The starting design is a 74-residue minibinder that lays its second helix across an Archease domain-containing protein from Cyclobacteriaceae, with its first helix joining in at one end of the site.

Target sequence: MTEILLINLIRMKTVEYLPHIADIRMKIQGSTQEELFRAGMEGIGRILKTSVFESVAKADQIQQFSLDSVDITALLVEFLNEVLMYSHTQKAVFLKLEIGYIDEHKLTAKIFGIRVEDFDDDIKAVTYHEADVIINESGIFETIIVLDI

Starting binder sequence: SEEEEYQKLFEEVVELFEEVKKRAVSRDDKKLFRIMLRAYIEFLLEFVFGEGGRASREKLLYFRKLLREILAAQ

In silico complex, binder last:
Amino acid sequence: MTEILLINLIRMKTVEYLPHIADIRMKIQGSTQEELFRAGMEGIGRILKTSVFESVAKADQIQQFSLDSVDITALLVEFLNEVLMYSHTQKAVFLKLEIGYIDEHKLTAKIFGIRVEDFDDDIKAVTYHEADVIINESGIFETIIVLDI
Amino acid sequence: SEEEEYQKLFEEVVELFEEVKKRAVSRDDKKLFRIMLRAYIEFLLEFVFGEGGRASREKLLYFRKLLREILAAQ
Repeated sequence: MTEILLINLIRMKTVEYLPHIADIRMKIQGSTQEELFRAGMEGIGRILKTSVFESVAKADQIQQFSLDSVDITALLVEFLNEVLMYSHTQKAVFLKLEIGYIDEHKLTAKIFGIRVEDFDDDIKAVTYHEADVIINESGIFETIIVLDI
Repeated sequence: SEEEEYQKLFEEVVELFEEVKKRAVSRDDKKLFRIMLRAYIEFLLEFVFGEGGRASREKLLYFRKLLREILAAQ
């Protein structure tokens, strides 16, 4: 029996949109905690306005914040709601994350975004429903995040 | 003034959220943290979708009461 192949991970993240009737369920993965958080932010941004990710425009919106939390799952949900809040208040899509510090309880982050005229879809909140960060059999961080639209 | 009273109420709610969060984090109390975070998400929604980009005074009074009750139960 072939063992699960170790993924030769330098950097990796993924976003997958799962079928849902009333909400969006996105499955995100990252080879590290940092990449998982980047995947979550990208997932939100692509729902808000995917064309930004094909743009050559320079980021013109910058936000910096620090978060404390009780575990990785809580920290991720808290982070994604901060990104969403800034997206709405600045009318911007955030596409780049610089991390000053991160562990399972703390994050210091700077996010960079591009101002937009409107969003393709609206997101009201990032919920705790189904959120459970695990490390899967391949050693990859993953969770489902349910977005309230 | 009414604006000063609003701002004082808003600051008080923010301080209460910070206090609940501080207790949850310092005690590694995941249940308290999840209760706090759900309330905080609802609070943020009042500003994102509120009239004039603001939570109503009625909503601020609601959150103040809720957070005080949470703290009192500690």

At that end, binder Lys21, Val25, Lys30 and Phe33 gather around the target's strand and loop from Asp68 to Asp71. The second helix then follows a target helix from Ala74 to His88, also meeting target Tyr128 and Lys124. All structures and binding outcomes here are computed, and none has been tested by experiment.

## Alanine at 30

Would you expect the K30A candidate to bind more or less avidly than its parent, the starting design? Far less avidly, by prediction. Binder Lys30 rests against target Val70, hydrogen-bonds to its backbone and forms a salt bridge with Asp71. Alanine has neither the reach nor the charge for this, and the candidate cannot be placed reliably on the target.

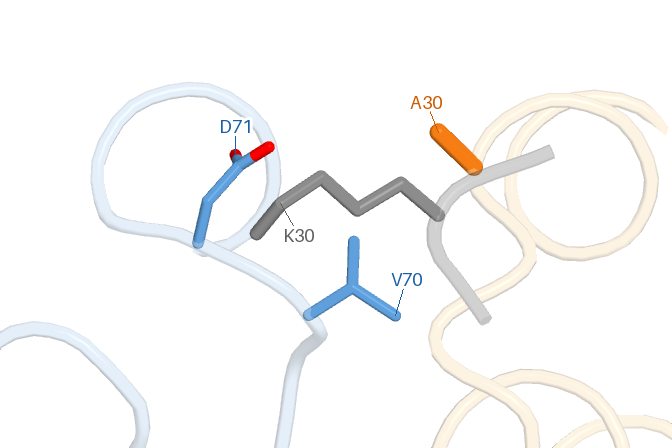
K30A, with the old side chain in gray, the new one in orange, and target Val70 and Asp71 in blue. In every panel, a dashed line is a polar contact in that particular model; the text follows the consensus of the predictions, so the two can differ.

## Tryptophan at 30

Does K30W make the binder stickier? No, it is predicted to be much less sticky. Its placement is uncertain, but a bulky neutral ring seems a poor substitute for a positive charge beside target Asp71.

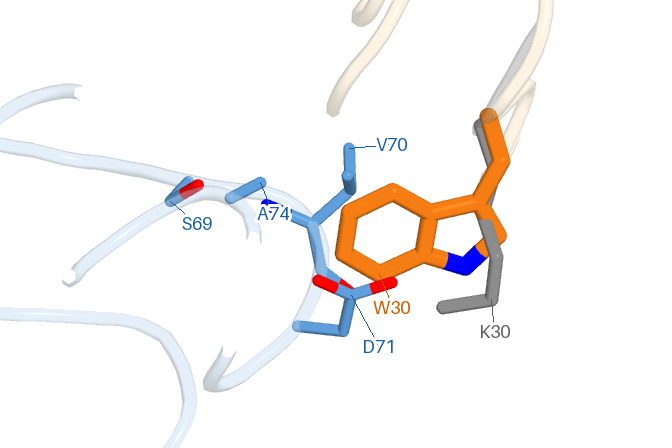
K30W laid onto the parent's pose, near target Ser69, Val70, Asp71 and Ala74.

## Methionine at 33

If you tried F33M, what would you anticipate? A large decline in computed binding. Binder Phe33 lies against target Ser69, Val70 and Ala74, where loop meets helix. No dependable pose emerges with methionine, which is also hydrophobic, so the flat, rigid ring may be what matters.

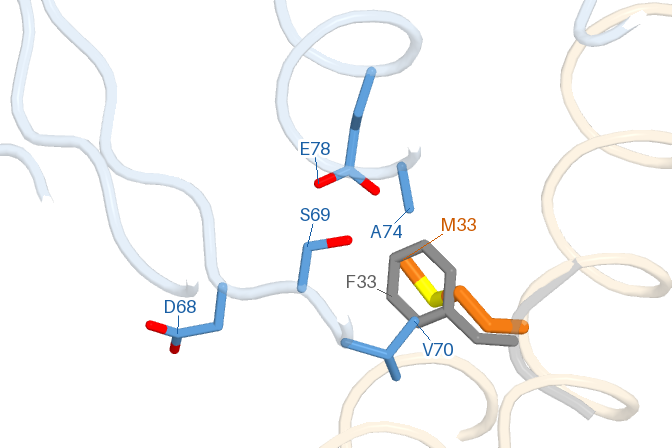
F33M among target Asp68, Ser69, Val70, Ala74 and Glu78.

## Phenylalanine at 37

Does L37F lose affinity? Yes, the predicted loss is large. Binder Leu37 nestles among target Val77, Glu78 and Tyr128. A ring may overcrowd that space, though the modelled complex is too uncertain to show it.

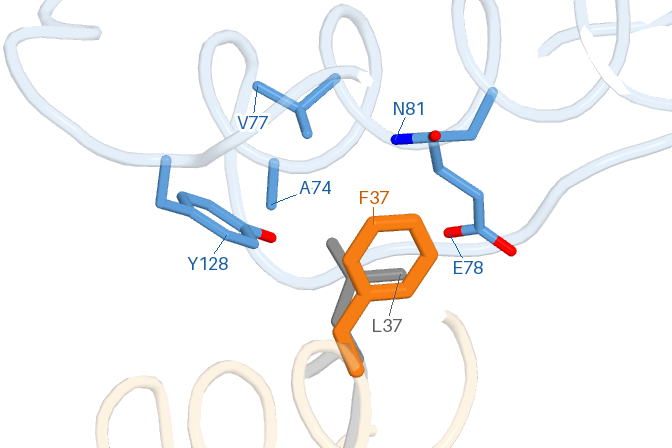
L37F with target Val77, Glu78, Asn81 and Tyr128.

## Proline at 30

Does K30P bind more or less avidly than the parent? Far less avidly, as modelled, and with no settled pose. Proline removes the amine that engages the target loop and may also disturb the binder's helix.

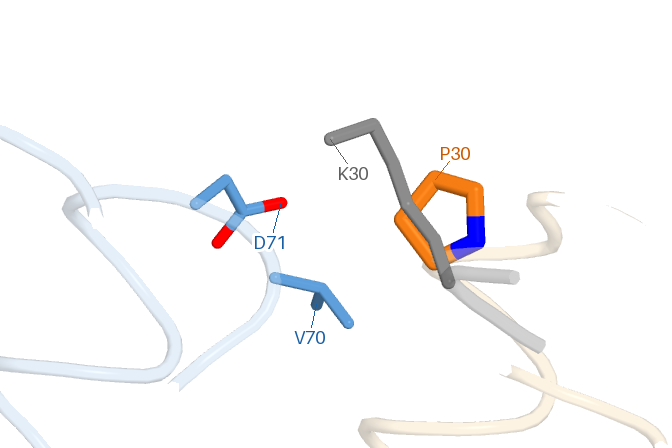
K30P beside target Val70 and Asp71.

## Glutamine at 21

Is the binder stickier with K21Q? No, it is expected to be far less sticky. Binder Lys21 lies against target Asp68, hydrogen-bonds to its backbone and forms a salt bridge with Glu78. Glutamine's contacts are uncertain, but it can still donate hydrogen bonds, which points to lost charge or reach.

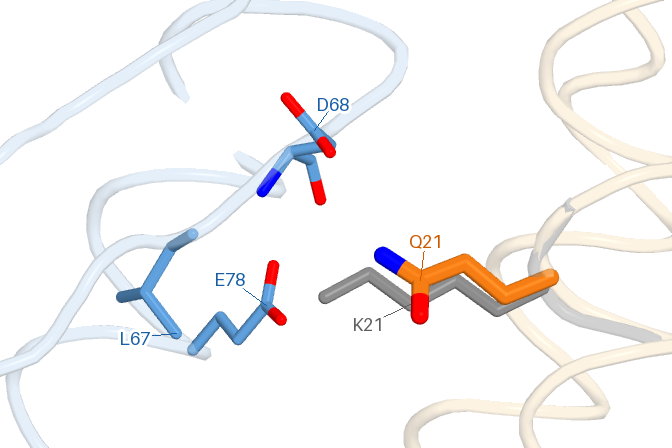
K21Q overlaid on the parent's pose, with target Leu67, Asp68 and Glu78.

## Lysine at 34

What would you anticipate from R34K? A decline in predicted binding. Binder Arg34 leans on target Tyr128 and hydrogen-bonds to it. Lysine keeps the charge but yields no trustworthy pose, so arginine's flat guanidinium group may suit the tyrosine better.

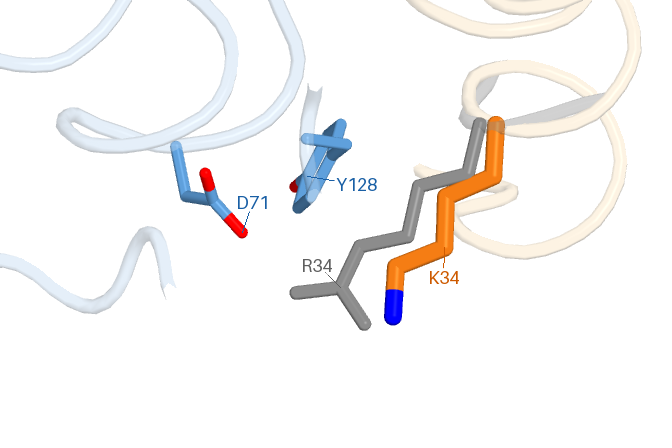
R34K with target Asp71 and Tyr128.

## Arginine at 21

Does K21R cost affinity? Yes, a great deal, by prediction. The charge survives, yet the binder's position becomes unclear. Perhaps lysine's compact tip fits between target Asp68 and Glu78 in a way arginine's broad one cannot.

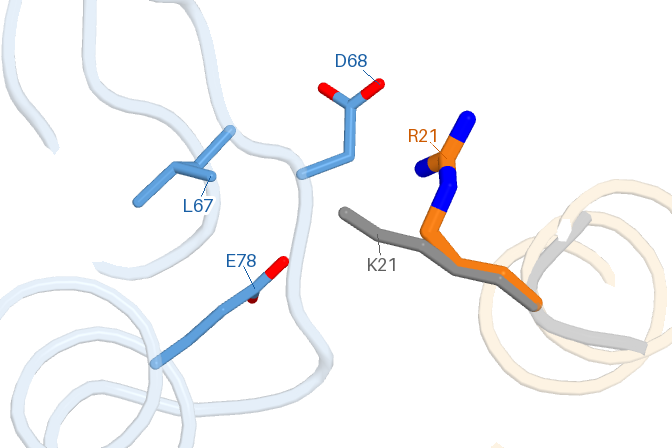
K21R laid onto the parent's pose, near target Leu67, Asp68 and Glu78.

## Valine at 33

Can you tell whether F33V binds more or less avidly? Far less avidly, in the prediction. There is no reliable pose to inspect, but valine is probably too short to cover target Val70 and Ala74, and its branching is unfavorable in helices.

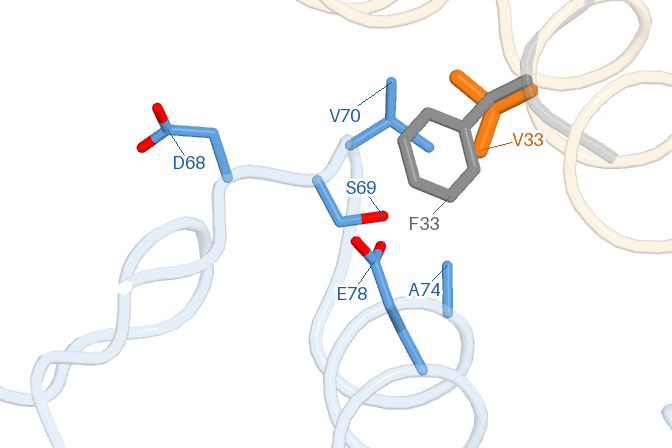
F33V among target Asp68, Ser69, Val70, Ala74 and Glu78.

## Lysine at 33

Does F33K make the binder stickier? No, computed binding is much weaker. Acidic target residues lie nearby, but no convincing arrangement results. A possible salt bridge apparently cannot replace the ring's packing.

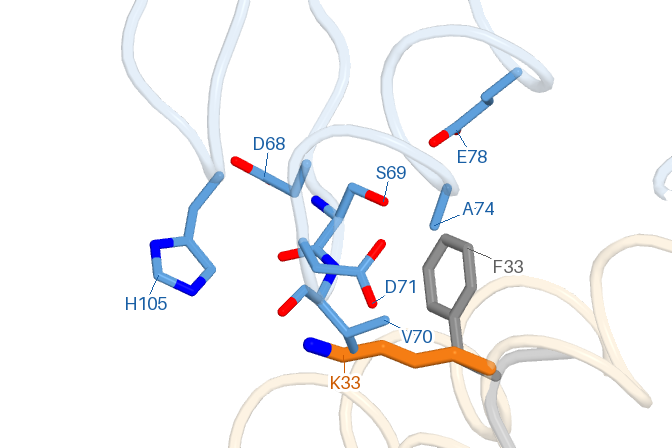
F33K overlaid on the parent's pose, with target residues including Asp68, Val70, Asp71 and Glu78.

## Lysine at 45

If you tried L45K, what would you expect? An improvement in predicted binding. Binder Leu45 contacts only target Lys124. Lysine keeps that contact, extends to Ala125 and forms a salt bridge with Asp148, all on target strands. Its hydrocarbon stem probably does leucine's job while its tip adds attraction. This candidate becomes the parent.

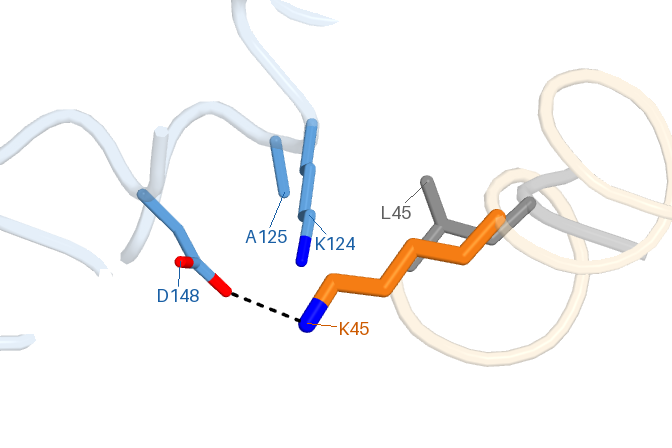
L45K with target Lys124, Ala125 and Asp148.

## Arginine at 47

Does F47R lose affinity? No, it is predicted to gain affinity. Binder Phe47 has no lasting contact with the target, and arginine only grazes target Met85, so the contacts do not explain the gain. The change is carried forward alongside L45K.

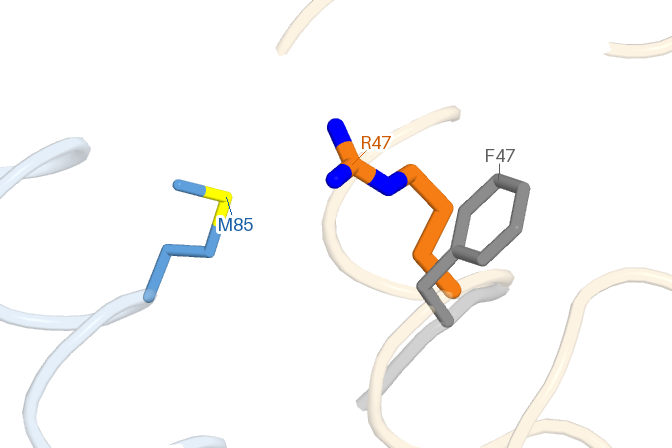
F47R near target Met85.

## Proline at 30, with Lys45 and Arg47

Does K30P bind more or less avidly than this newer parent? Less avidly, as computed. This time the contacts can be read: proline just brushes target Val70, losing both the backbone hydrogen bond and the salt bridge to Asp71. That supports a role for Lys30's polar contacts.

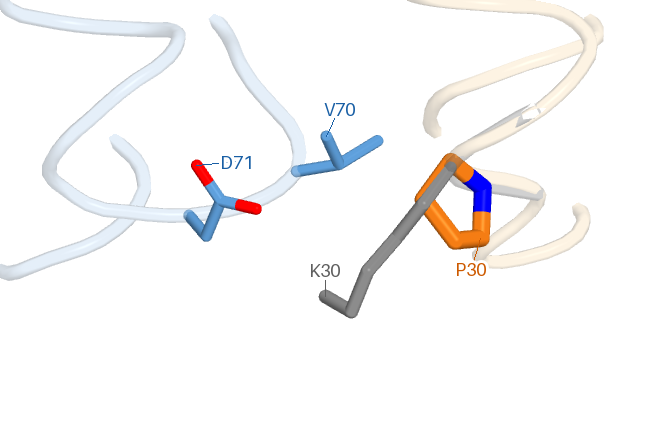
K30P in the newer parent, beside target Val70 and Asp71.

## Alanine at 21

Does K21A give a stickier binder? No, a far less sticky one, by prediction. Alanine gives up the hold on target Asp68 and Glu78 and makes no stable contact in return. Together with glutamine and arginine, it suggests that both charge and shape matter here.

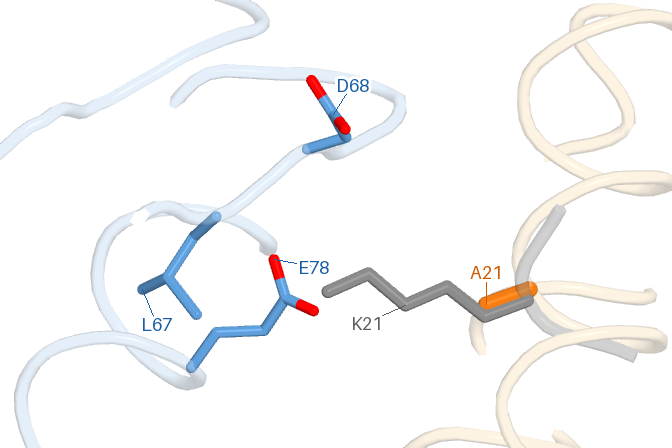
K21A with target Leu67, Asp68 and Glu78.

## Leucine at 24

What outcome would you anticipate for A24L? A steep decline in modelled binding. On the binder's first helix, either side chain merely skims target Val70. Elsewhere, binder Leu37 gains contact with target Ala74, while binder Lys30 loses its salt bridge to Asp71. The added bulk may shift how the helices sit.

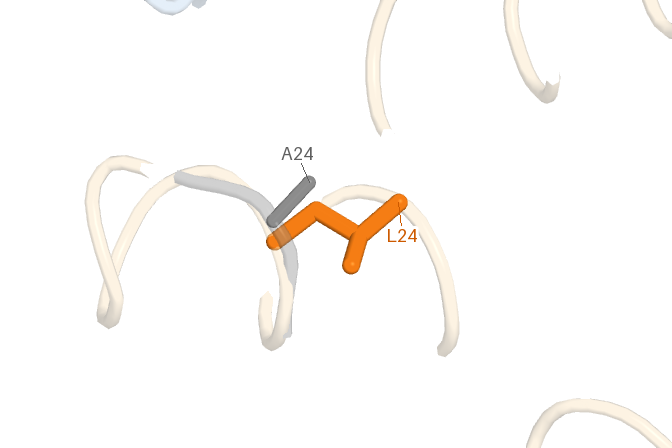
A24L, with no target residue close enough to be drawn.

## Glutamate at 38

Does R38E give up affinity? No, predicted affinity rises. Binder Arg38 has no consistent target partner, and glutamate only lightly meets target Tyr128, so direct contacts explain little. Reversing the charge might ease repulsion from binder Arg34, one helical turn away. The parent now carries L45K, F47R and R38E.

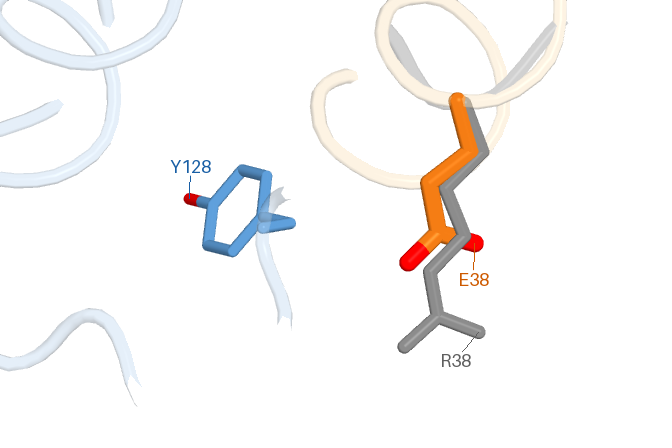
R38E near target Tyr128.

## Isoleucine at 37

Would L37I bind more or less avidly than the parent? Less avidly, the prediction says. Isoleucine stays against target Glu78 and Tyr128 but loses Val77. Since phenylalanine also fares poorly, this spot seems to prefer leucine's particular size and branching.

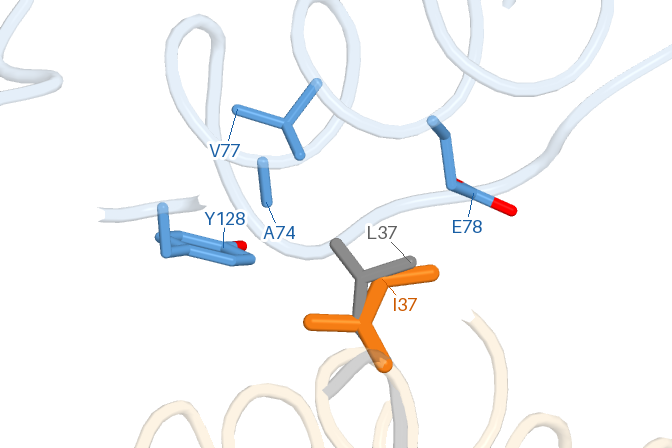
L37I with target Ala74, Val77, Glu78 and Tyr128.

## Lysine at 24

Does A24K make the binder stickier? No, it is computed to be far less sticky. Alanine sits at the fringe of target Val70, whereas lysine leaves the pose in doubt. As with leucine, size is the likely difficulty.

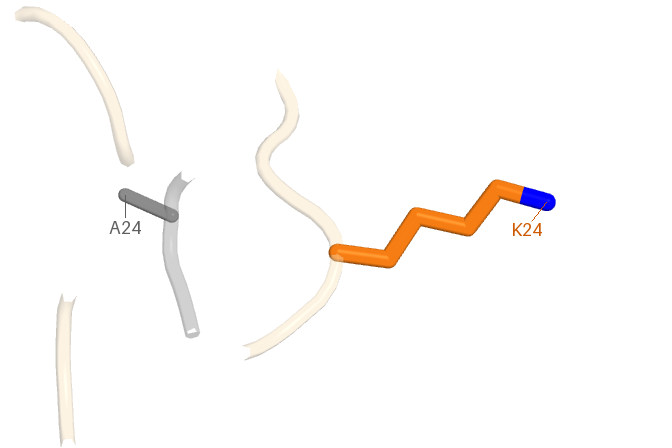
A24K laid onto the parent's pose, with no target residue near enough to be drawn.

## Isoleucine at 34

If you tried R34I, what would you anticipate? A decline in expected binding. In this parent, binder Arg34 rests on target Tyr128 without the earlier hydrogen bond, and isoleucine keeps that contact. Binder Phe33 gains contact with target Glu78, but binder Leu37 loses Glu78 and Tyr128, and binder Lys30 loses its hydrogen bond to the Val70 backbone. The change appears to unsettle its neighbors.

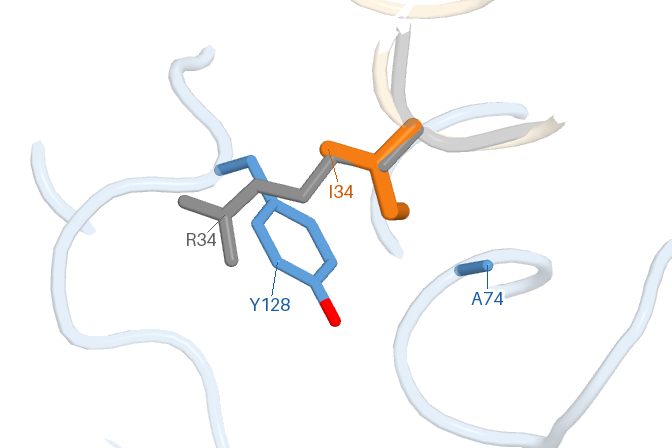
R34I with target Ala74 and Tyr128.

## The resulting design

The best design combines R38E, L45K and F47R, and is predicted to bind far better than the start.

Its sequence: SEEEEYQKLFEEVVELFEEVKKRAVSRDDKKLFRIMLEAYIEFLKERVFGEGGRASREKLLYFRKLLREILAAQ

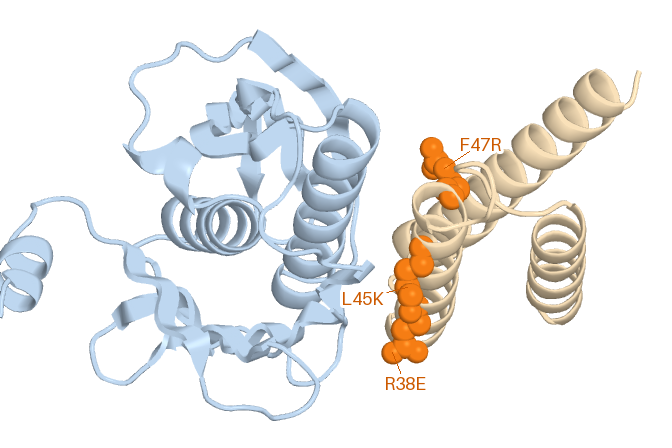
The whole final complex, with the target pale blue, the binder pale orange, and the side chains changed by R38E, L45K and F47R as orange spheres.

So what does this target want from a binder? The predictions favor lysines placed to meet its acidic residues: binder Lys21 at target Glu78, Lys30 at Asp71 and the Val70 backbone, and Lys45 at Asp148. Between them they favor closely fitted shapes, with binder Phe33 over target Ser69, Val70 and Ala74, Leu37 reaching Val77, and Arg34 against Tyr128. At the margins, binder Glu38 and Arg47 are preferred, for less clear reasons.

Binder Val25, Tyr40, Ile41, Leu44, Val48 and Phe49 complete the modelled interface, though no candidate tests them. The predictions argue against adding bulk at binder position 24, replacing the lysine at 21 or 30, or removing the ring at 33. Even conservative changes, such as arginine at 21, lysine at 34 or isoleucine at 37, are expected to weaken binding.